# Tuning a nanobody against PhnH

The target is PhnH from Hahellaceae, a protein of the bacterial C-P lyase system that breaks down phosphonates. Its site combines loops and strands, with hydrophobic side chains set among polar and charged ones.

Target sequence: MNTMVSGLQDASTQAQQIFRNILGAMAEPGRLFQLDKLDGPAGLNSATWQSCLALADLDTNIWIEPAVRTPQALDALRFHTGCRYTEQAEDADFAIASSNLSTPLSTFKQGSDEYPDRSCTLIVQVSDLTRGQRLRLTGPGIQSERTITIADISPDWVAQLQFNRKAFPCGIDLILTSGELLMALPRTTQITLINECASKETTCTSQ

Starting nanobody: EVQLVESGGGVVQPGGSLRLSCVASRITFRLQIMAWYRQTPGNQRDWLATILRYDRTKYADSVKGRFTVSRDNAKNTVYLQMNSLRPEDTALYYCRDFYYQYWGQGTLVTVSS

The two are predicted to dock like this:
Amino acid sequence: MNTMVSGLQDASTQAQQIFRNILGAMAEPGRLFQLDKLDGPAGLNSATWQSCLALADLDTNIWIEPAVRTPQALDALRFHTGCRYTEQAEDADFAIASSNLSTPLSTFKQGSDEYPDRSCTLIVQVSDLTRGQRLRLTGPGIQSERTITIADISPDWVAQLQFNRKAFPCGIDLILTSGELLMALPRTTQITLINECASKETTCTSQ
Amino acid sequence: EVQLVESGGGVVQPGGSLRLSCVASRITFRLQIMAWYRQTPGNQRDWLATILRYDRTKYADSVKGRFTVSRDNAKNTVYLQMNSLRPEDTALYYCRDFYYQYWGQGTLVTVSS
């Protein structure tokens, strides 16, 4: 038996606050935002759930990676947003996945030269945004560089992000979530791995 | 430009205690998410503890029960209370902010038998 999860209590005000946080995250990639606590359906963390509540509507096709897809999540999304579920990743306006996603990022809607904004937004649920692999970010919205961490990601995942950047002005934008925490990696952001300390010297550089 | 400055490191015997401080030099109250890390030569930085809004905290298993992160927003300061220190806690300790993604310069803790 699946209990229907609650949506936003004051939908107008709360959705606006969530939307402003997402816009802020997109404008300044790599800044970490903490949303208010709101428990989501099975498979969706709080920040993913709130992002869907703020962004999805009757015209939105949502795809969920099978590994995180649950009946409760599908029911809750349909009930609270009216969105349509699609089994085809290439049709999705919003996609929800884990960091273990095997689907190439190029599978999702990339936009076109005429309408680059008609692309997928991919929400990637990661185990932790306050520890893990260090990555260097540069590009619009970043003064010089910014160092972030993402737990439990593979080099292949990082390579996918770098390839996505090369598709500019086409490509997809990413929202990374962990619990109620959220950051964004728009397609314009350049991403490189930071070398690990591998020797007796202390010349390893963080930020 | 904002700087994070760690202090409170030093030499202590096993079983002892230290309290580290991380002070933000010019920050407004936007530093809601903060964390502590440590690093030994030749190794990557190890995450220790994170403090979130409303003082929610998370700890690495290696320090849970011995270390406590807290903050004083009026002083723009985050603390790491370290109890029951062991020689393997010897490291350079860093604080970090997640809004600006700044890292401090570190403060050295040495636990010597």

All structures and binding changes here are a computational model's predictions, not laboratory observations. Numbering is sequential along each chain and follows no antibody scheme. Substitutions are always in the binder, and each trial is made on, and compared with, the best design so far: the reference.

## Trial 1: Tyr54→Trp and Phe98→Leu

In CDR2, Tyr54 grazes target Asp36. In CDR3, Phe98 rests against target Leu32 and Thr130, with a backbone hydrogen bond to Leu32. Do these substitutions raise, lower or preserve binding?

Result: They raise predicted binding, giving a new reference. Trp54 sits more fully against Asp36, while Leu98 keeps the packing without the backbone bond. Either could supply the gain.

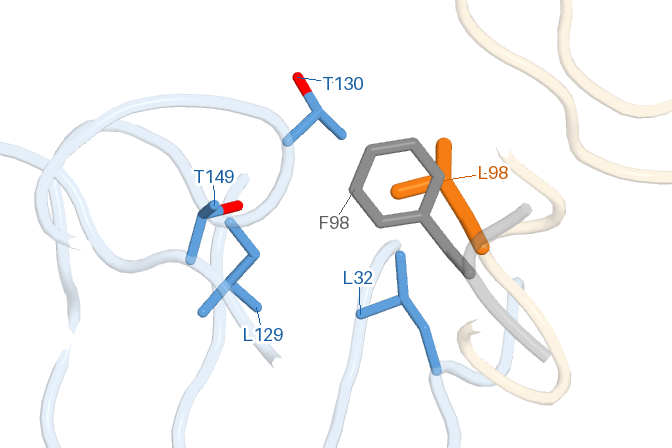
Phe98→Leu beside target Leu32 and Thr130, with the old side chain gray, the new one orange and target residues blue. In every panel, a dashed line is a polar contact in that particular model; the description keeps to bonds found in a majority of the models.

## Trial 2: Leu98→Phe and Tyr100→Lys

Leu98 touches target Leu32 and Thr130, and Tyr100 lies against target Arg31. What would you anticipate from replacing both?

Result: A steep predicted decline, with no reliable binding geometry. Phenylalanine fits at 98 in the starting design, so suspicion falls on lysine, whose positive charge may repel Arg31.

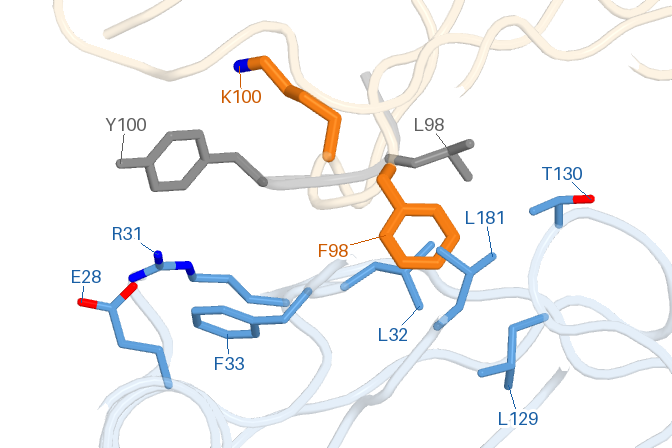
Leu98→Phe and Tyr100→Lys overlaid on the reference pose, near target Arg31, Leu32 and Thr130.

## Trial 3: Trp54→Arg and Leu98→Tyr

Trp54 leans on target Asp36, and Leu98 on target Leu32 and Thr130. Which direction does binding move?

Result: Sharply downward, the model predicts. Arg54 only brushes Asp36. Tyr98 keeps the packing and hydrogen-bonds to both partners' backbones, but the binder shifts and its Gln44 leaves target Glu196. Added hydrogen bonds need not mean a better fit.

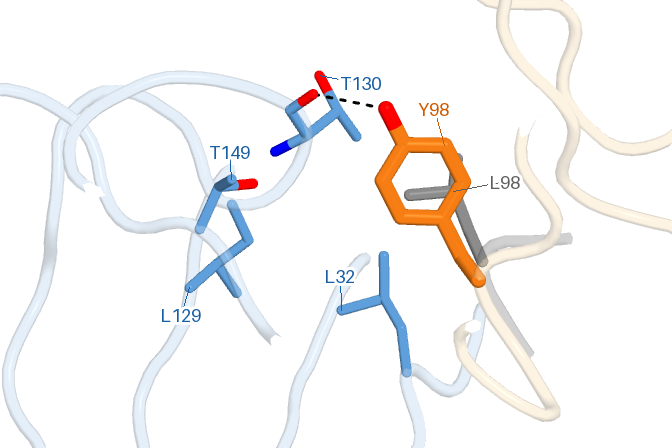
Leu98→Tyr beside target Leu32 and Thr130.

## Trial 4: Arg53→Asn and Gln101→Val

Arg53 hydrogen-bonds with target Gln34. Gln101 bonds to the backbone of target Gly30 and touches target Arg146 and Ile148. Does the variant attach better?

Result: No, it is predicted to attach far less well, and its placement is uncertain. Valine's side chain cannot hydrogen-bond, and asparagine may be too short to replace arginine.

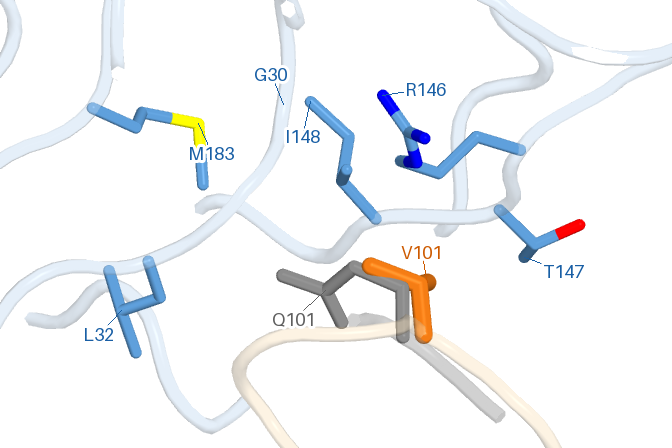
Gln101→Val overlaid on the reference pose, near target Gly30, Arg146 and Ile148.

## Trial 5: Leu98→Thr and Tyr99→Phe

Leu98 contacts target Leu32 and Thr130. Tyr99 lies against target Arg31 and Phe33, hydrogen-bonds to Arg31 and pairs backbones with Leu32. Is the variant likely to be stickier?

Result: No, it is computed to be much less sticky, with no dependable pose. Threonine offers less hydrophobic surface and phenylalanine lacks tyrosine's hydroxyl; either loss could matter.

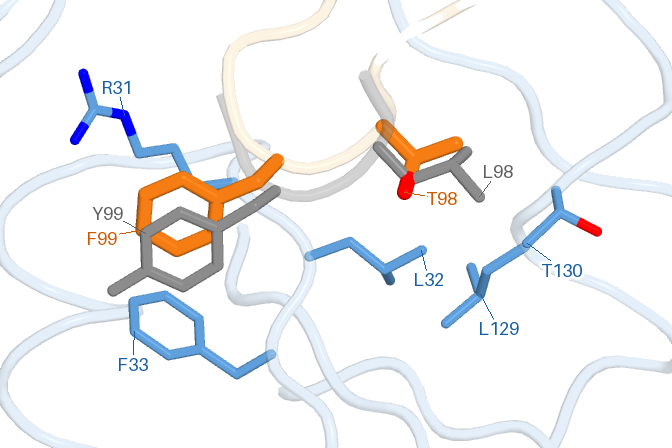
Leu98→Thr and Tyr99→Phe near target Arg31, Leu32 and Phe33.

## Trial 6: Trp54→Phe and Leu98→Asn

Trp54 meets target Asp36, while Leu98 covers target Leu32 and Thr130. Does this pair raise, lower or preserve binding?

Result: It greatly lowers predicted binding, leaving no trustworthy pose. Polar asparagine is plausibly a poor partner for Leu32, though the smaller ring at 54 may contribute.

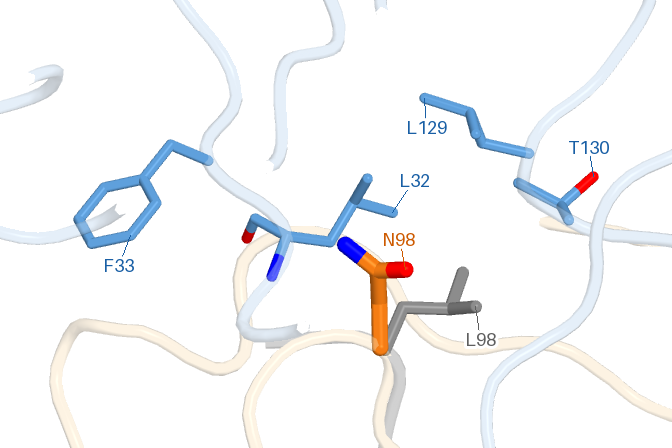
Leu98→Asn overlaid on the reference pose, near target Leu32 and Thr130.

## Trial 7: Leu52→Arg and Tyr99→Asn

Leu52 nestles against target Gln34 and Leu181, and Tyr99 runs along target Arg31 to Phe33. What outcome would you expect?

Result: A large predicted decline, and the model cannot place the binder reliably. Arginine would bring charge next to hydrophobic Leu181, a possible cost that cannot be separated from the change at 99.

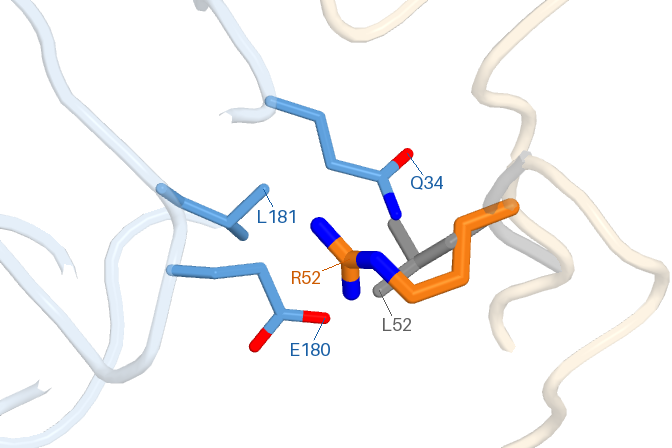
Leu52→Arg overlaid on the reference pose, near target Gln34, Glu180 and Leu181.

## Trial 8: Leu52→Phe and Tyr99→Ser

Again Leu52 starts against target Gln34 and Leu181, and Tyr99 along target Arg31 to Phe33. Which way does binding move?

Result: Upward in the prediction, and this becomes the reference. Phe52 keeps leucine's partners, perhaps filling the space better. Ser99 retains just the backbone bond to target Leu32, suggesting that a ring there is dispensable. Binder Arg96 and Tyr100 gain hydrogen bonds to target Thr130 and Arg31 respectively, while binder Lys58 loses its salt bridge to target Asp128.

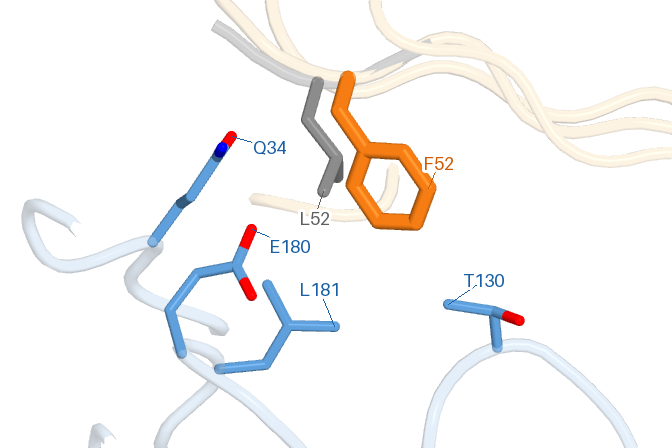
Leu52→Phe beside target Gln34 and Leu181.

## Trial 9: Ile33→Phe, Trp54→Gly and Ser99→Gly

In CDR1, Ile33 hardly reaches target Gln34. Trp54 now has no stable contact, and Ser99 pairs backbones with target Leu32. Does the binder attach better afterward?

Result: Yes, modelled attachment improves, and all three substitutions carry forward. Binder Phe33 spans target Leu32, Gln34 and Leu181, Gly99 keeps the backbone bond, and Gly54 stays free. Binder Arg45 also settles against target Arg134. The ring's wider reach is a plausible cause, though it is not tested alone.

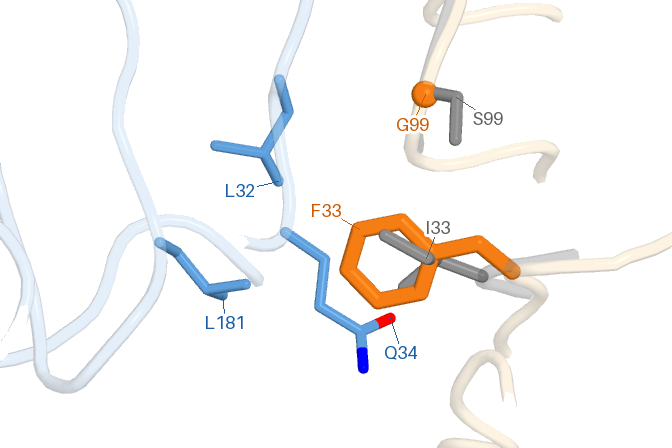
Ile33→Phe and Ser99→Gly with target Leu32, Gln34 and Leu181.

## Trial 10: Phe52→Leu, Leu98→Phe and Gly99→Tyr

Phe52 touches target Gln34, while Leu98 and Gly99 hold target Leu32. Is restoring their starting residues likely to make the binder stickier?

Result: No, it is predicted to be far less sticky. It docks differently, with Leu52 on target Phe19, Phe98 around target Leu23 and Ala27, and Tyr99 bonding to target Asp173 and Arg187. The restored rings may no longer fit alongside binder Phe33.

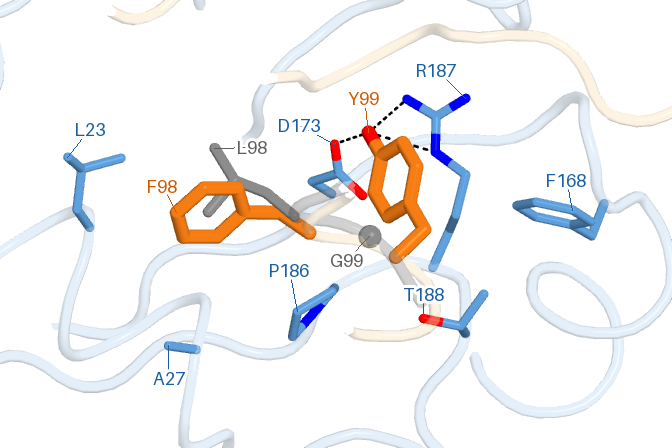
Leu98→Phe and Gly99→Tyr near target Leu23, Asp173 and Arg187, with the old binder overlaid on the new pose.

## Trial 11: Phe33→Tyr and Arg96→Ala

Binder Phe33 covers target Leu32, Gln34 and Leu181. Arg96 hydrogen-bonds to target Thr149 and the backbone of target Thr130. Is binding raised, lowered or preserved?

Result: Predicted binding is greatly lowered, and no clear pose emerges. Alanine cannot make arginine's bonds, and tyrosine's hydroxyl may sit badly among leucines.

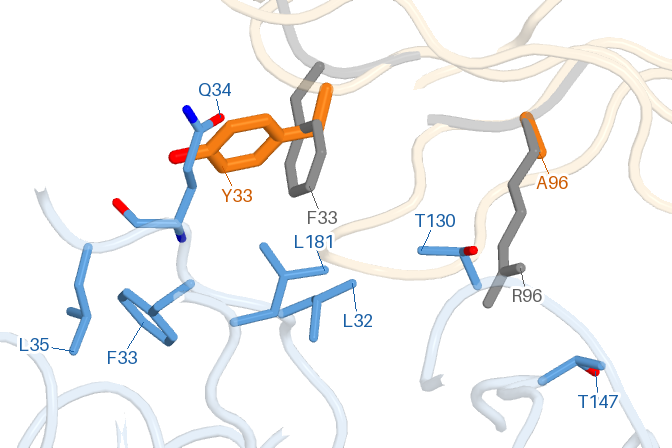
Phe33→Tyr and Arg96→Ala overlaid on the reference pose, near target Leu32, Thr130 and Leu181.

## Trial 12: Arg56→Trp and Leu98→Met

Arg56 forms a salt bridge with target Glu180, and Leu98 touches target Leu32 and Thr130. What would you anticipate here?

Result: A large decline in computed binding. Met98 keeps leucine's partners, but Trp56 trades the salt bridge for contact with target Lys37, and binder Arg96 loses its bond to Thr130. These polar losses probably account for the drop.

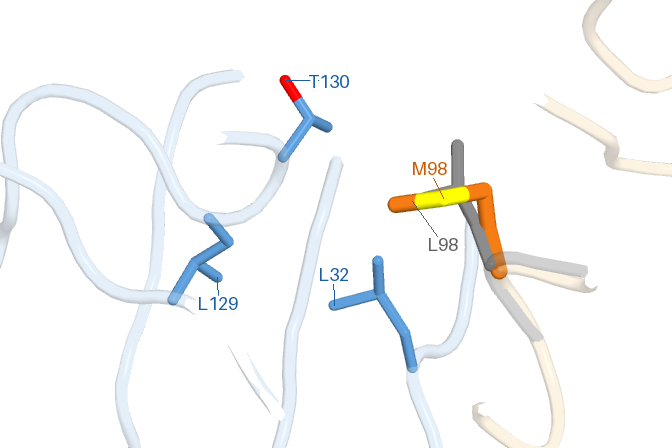
Leu98→Met beside target Leu32 and Thr130.

## Trial 13: Arg96→Leu and Tyr100→Ala

Arg96 bonds to target Thr130 and Thr149, while Tyr100 both lies against and hydrogen-bonds to target Arg31. In which direction does binding go?

Result: Far downward in the model, with no convincing placement. Neither new side chain can hydrogen-bond, so CDR3 probably loses its anchoring.

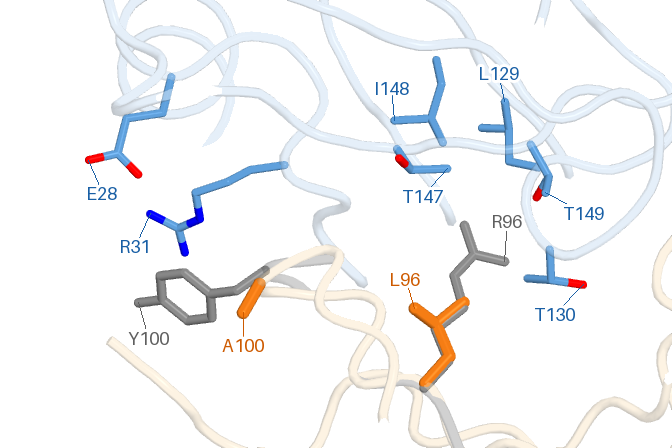
Arg96→Leu and Tyr100→Ala overlaid on the reference pose, near target Arg31, Thr130 and Thr149.

## Trial 14: Phe52→Val and Arg53→Lys

Both old residues press against target Gln34, and Arg53 also hydrogen-bonds with it. Does this variant attach better?

Result: No, predicted attachment is much weaker. Val52 only skims Gln34, Lys53 makes no lasting contact, and binder Leu98 leaves target Leu32. Keeping hydrophobicity and charge seems insufficient when shape and reach change.

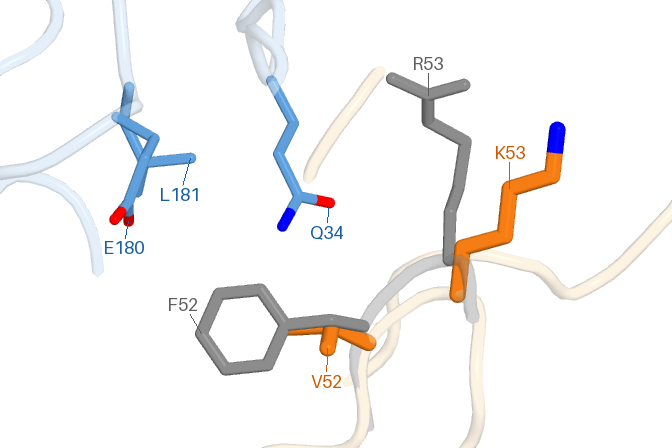
Phe52→Val and Arg53→Lys near target Gln34 and Leu181.

## Trial 15: Phe33→Tyr, Arg56→Tyr and Tyr100→Gln

Binder Phe33 sits on target Leu32, Gln34 and Leu181, Arg56 pairs with target Glu180, and Tyr100 holds target Arg31. Is a stickier binder likely?

Result: No, the model expects a far less sticky one and cannot settle on a pose. Removing the charge at 56, removing the ring at 100 or adding a hydroxyl at 33 could each contribute.

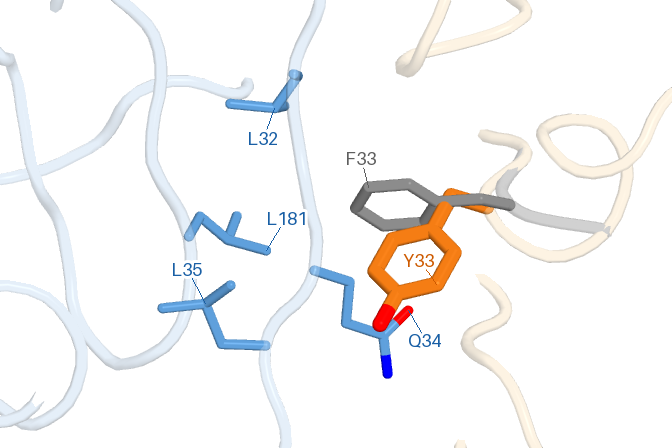
Phe33→Tyr overlaid on the reference pose, near target Leu32, Gln34 and Leu181.

## Trial 16: Met34→Ala and Thr50→Asn

Neither Met34 in CDR1 nor Thr50 in CDR2 consistently touches the target in the reference. Does replacing them raise, lower or preserve binding?

Result: It raises predicted binding, and the variant becomes the reference. Asn50 meets and hydrogen-bonds to target Thr130, perhaps because its amide reaches farther, and binder Lys58 regains its salt bridge with target Asp128. Ala34 makes no stable contact, so any contribution from it is unexplained.

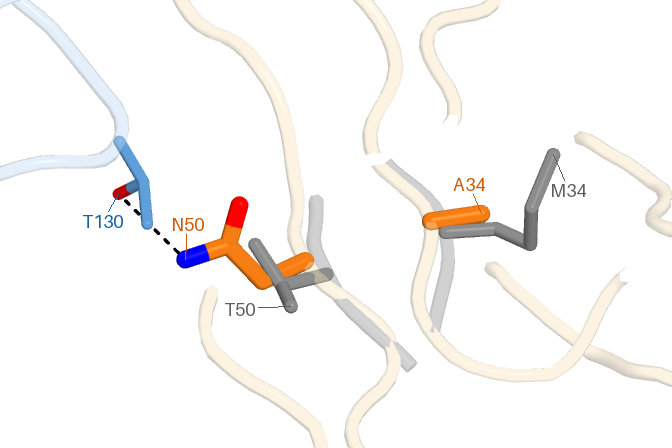
Met34→Ala and Thr50→Asn with target Thr130.

## Trial 17: Arg56→Asn and Gly99→Gln

Arg56 pairs with target Glu180, and Gly99 bonds backbone to backbone with target Leu32. What outcome would you anticipate?

Result: A steep predicted decline. Asn56 reduces the salt bridge to a hydrogen bond, while Gln99 touches target Arg31 and bonds to Leu32. The binder shifts: its Arg53 gains a salt bridge to target Asp36, but its Tyr37 and Gln39 lose bonds to target Thr130 and Glu196. The losses apparently outweigh the gains.

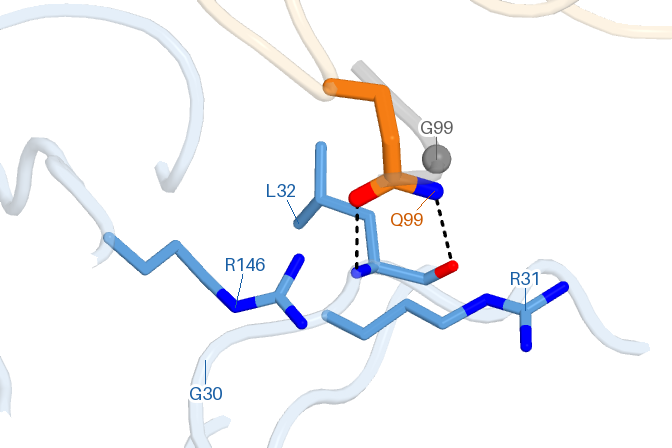
Gly99→Gln beside target Arg31 and Leu32.

## The final design

The best design comes from trial 16 and is predicted to bind far better than the start. It carries Ile33→Phe, Met34→Ala, Thr50→Asn, Leu52→Phe, Tyr54→Gly, Phe98→Leu and Tyr99→Gly, and its interface is modelled with confidence.

Final sequence: EVQLVESGGGVVQPGGSLRLSCVASRITFRLQFAAWYRQTPGNQRDWLANIFRGDRTKYADSVKGRFTVSRDNAKNTVYLQMNSLRPEDTALYYCRDLGYQYWGQGTLVTVSS

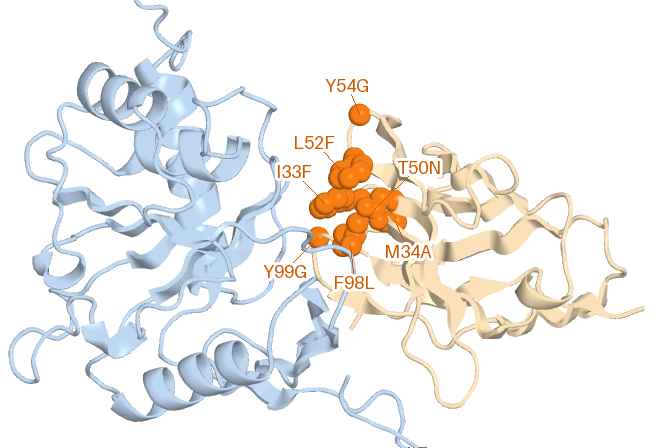
The final complex, with the target pale blue, the binder pale orange and side chains that differ from the start as orange spheres.

## What PhnH wants from a binder

The predictions favor hydrophobic cover over target Leu32, Gln34 and Leu181, supplied by binder Phe33, Phe52 and Leu98. Binder position 99 can be small, since its backbone makes the bond, and position 54 needs no large side chain.

Around that core, they favor matched polar partners: binder Asn50 with target Thr130, Arg53 with target Gln34, Arg96 with target Thr130 and Thr149, Tyr100 with target Arg31, and Gln101 with target Gly30. Positive residues at binder 56 and 58 complement target Glu180 and Asp128, while framework Tyr37, Gln39 and Trp103 add hydrogen bonds.

Because the substitutions come in groups, individual blame remains an inference. Still, the predictions disfavor variants that put polar residues at binder 98, shrink or charge 52, add a hydroxyl at 33, or give up the arginines at 53, 56 and 96 or the tyrosine at 100.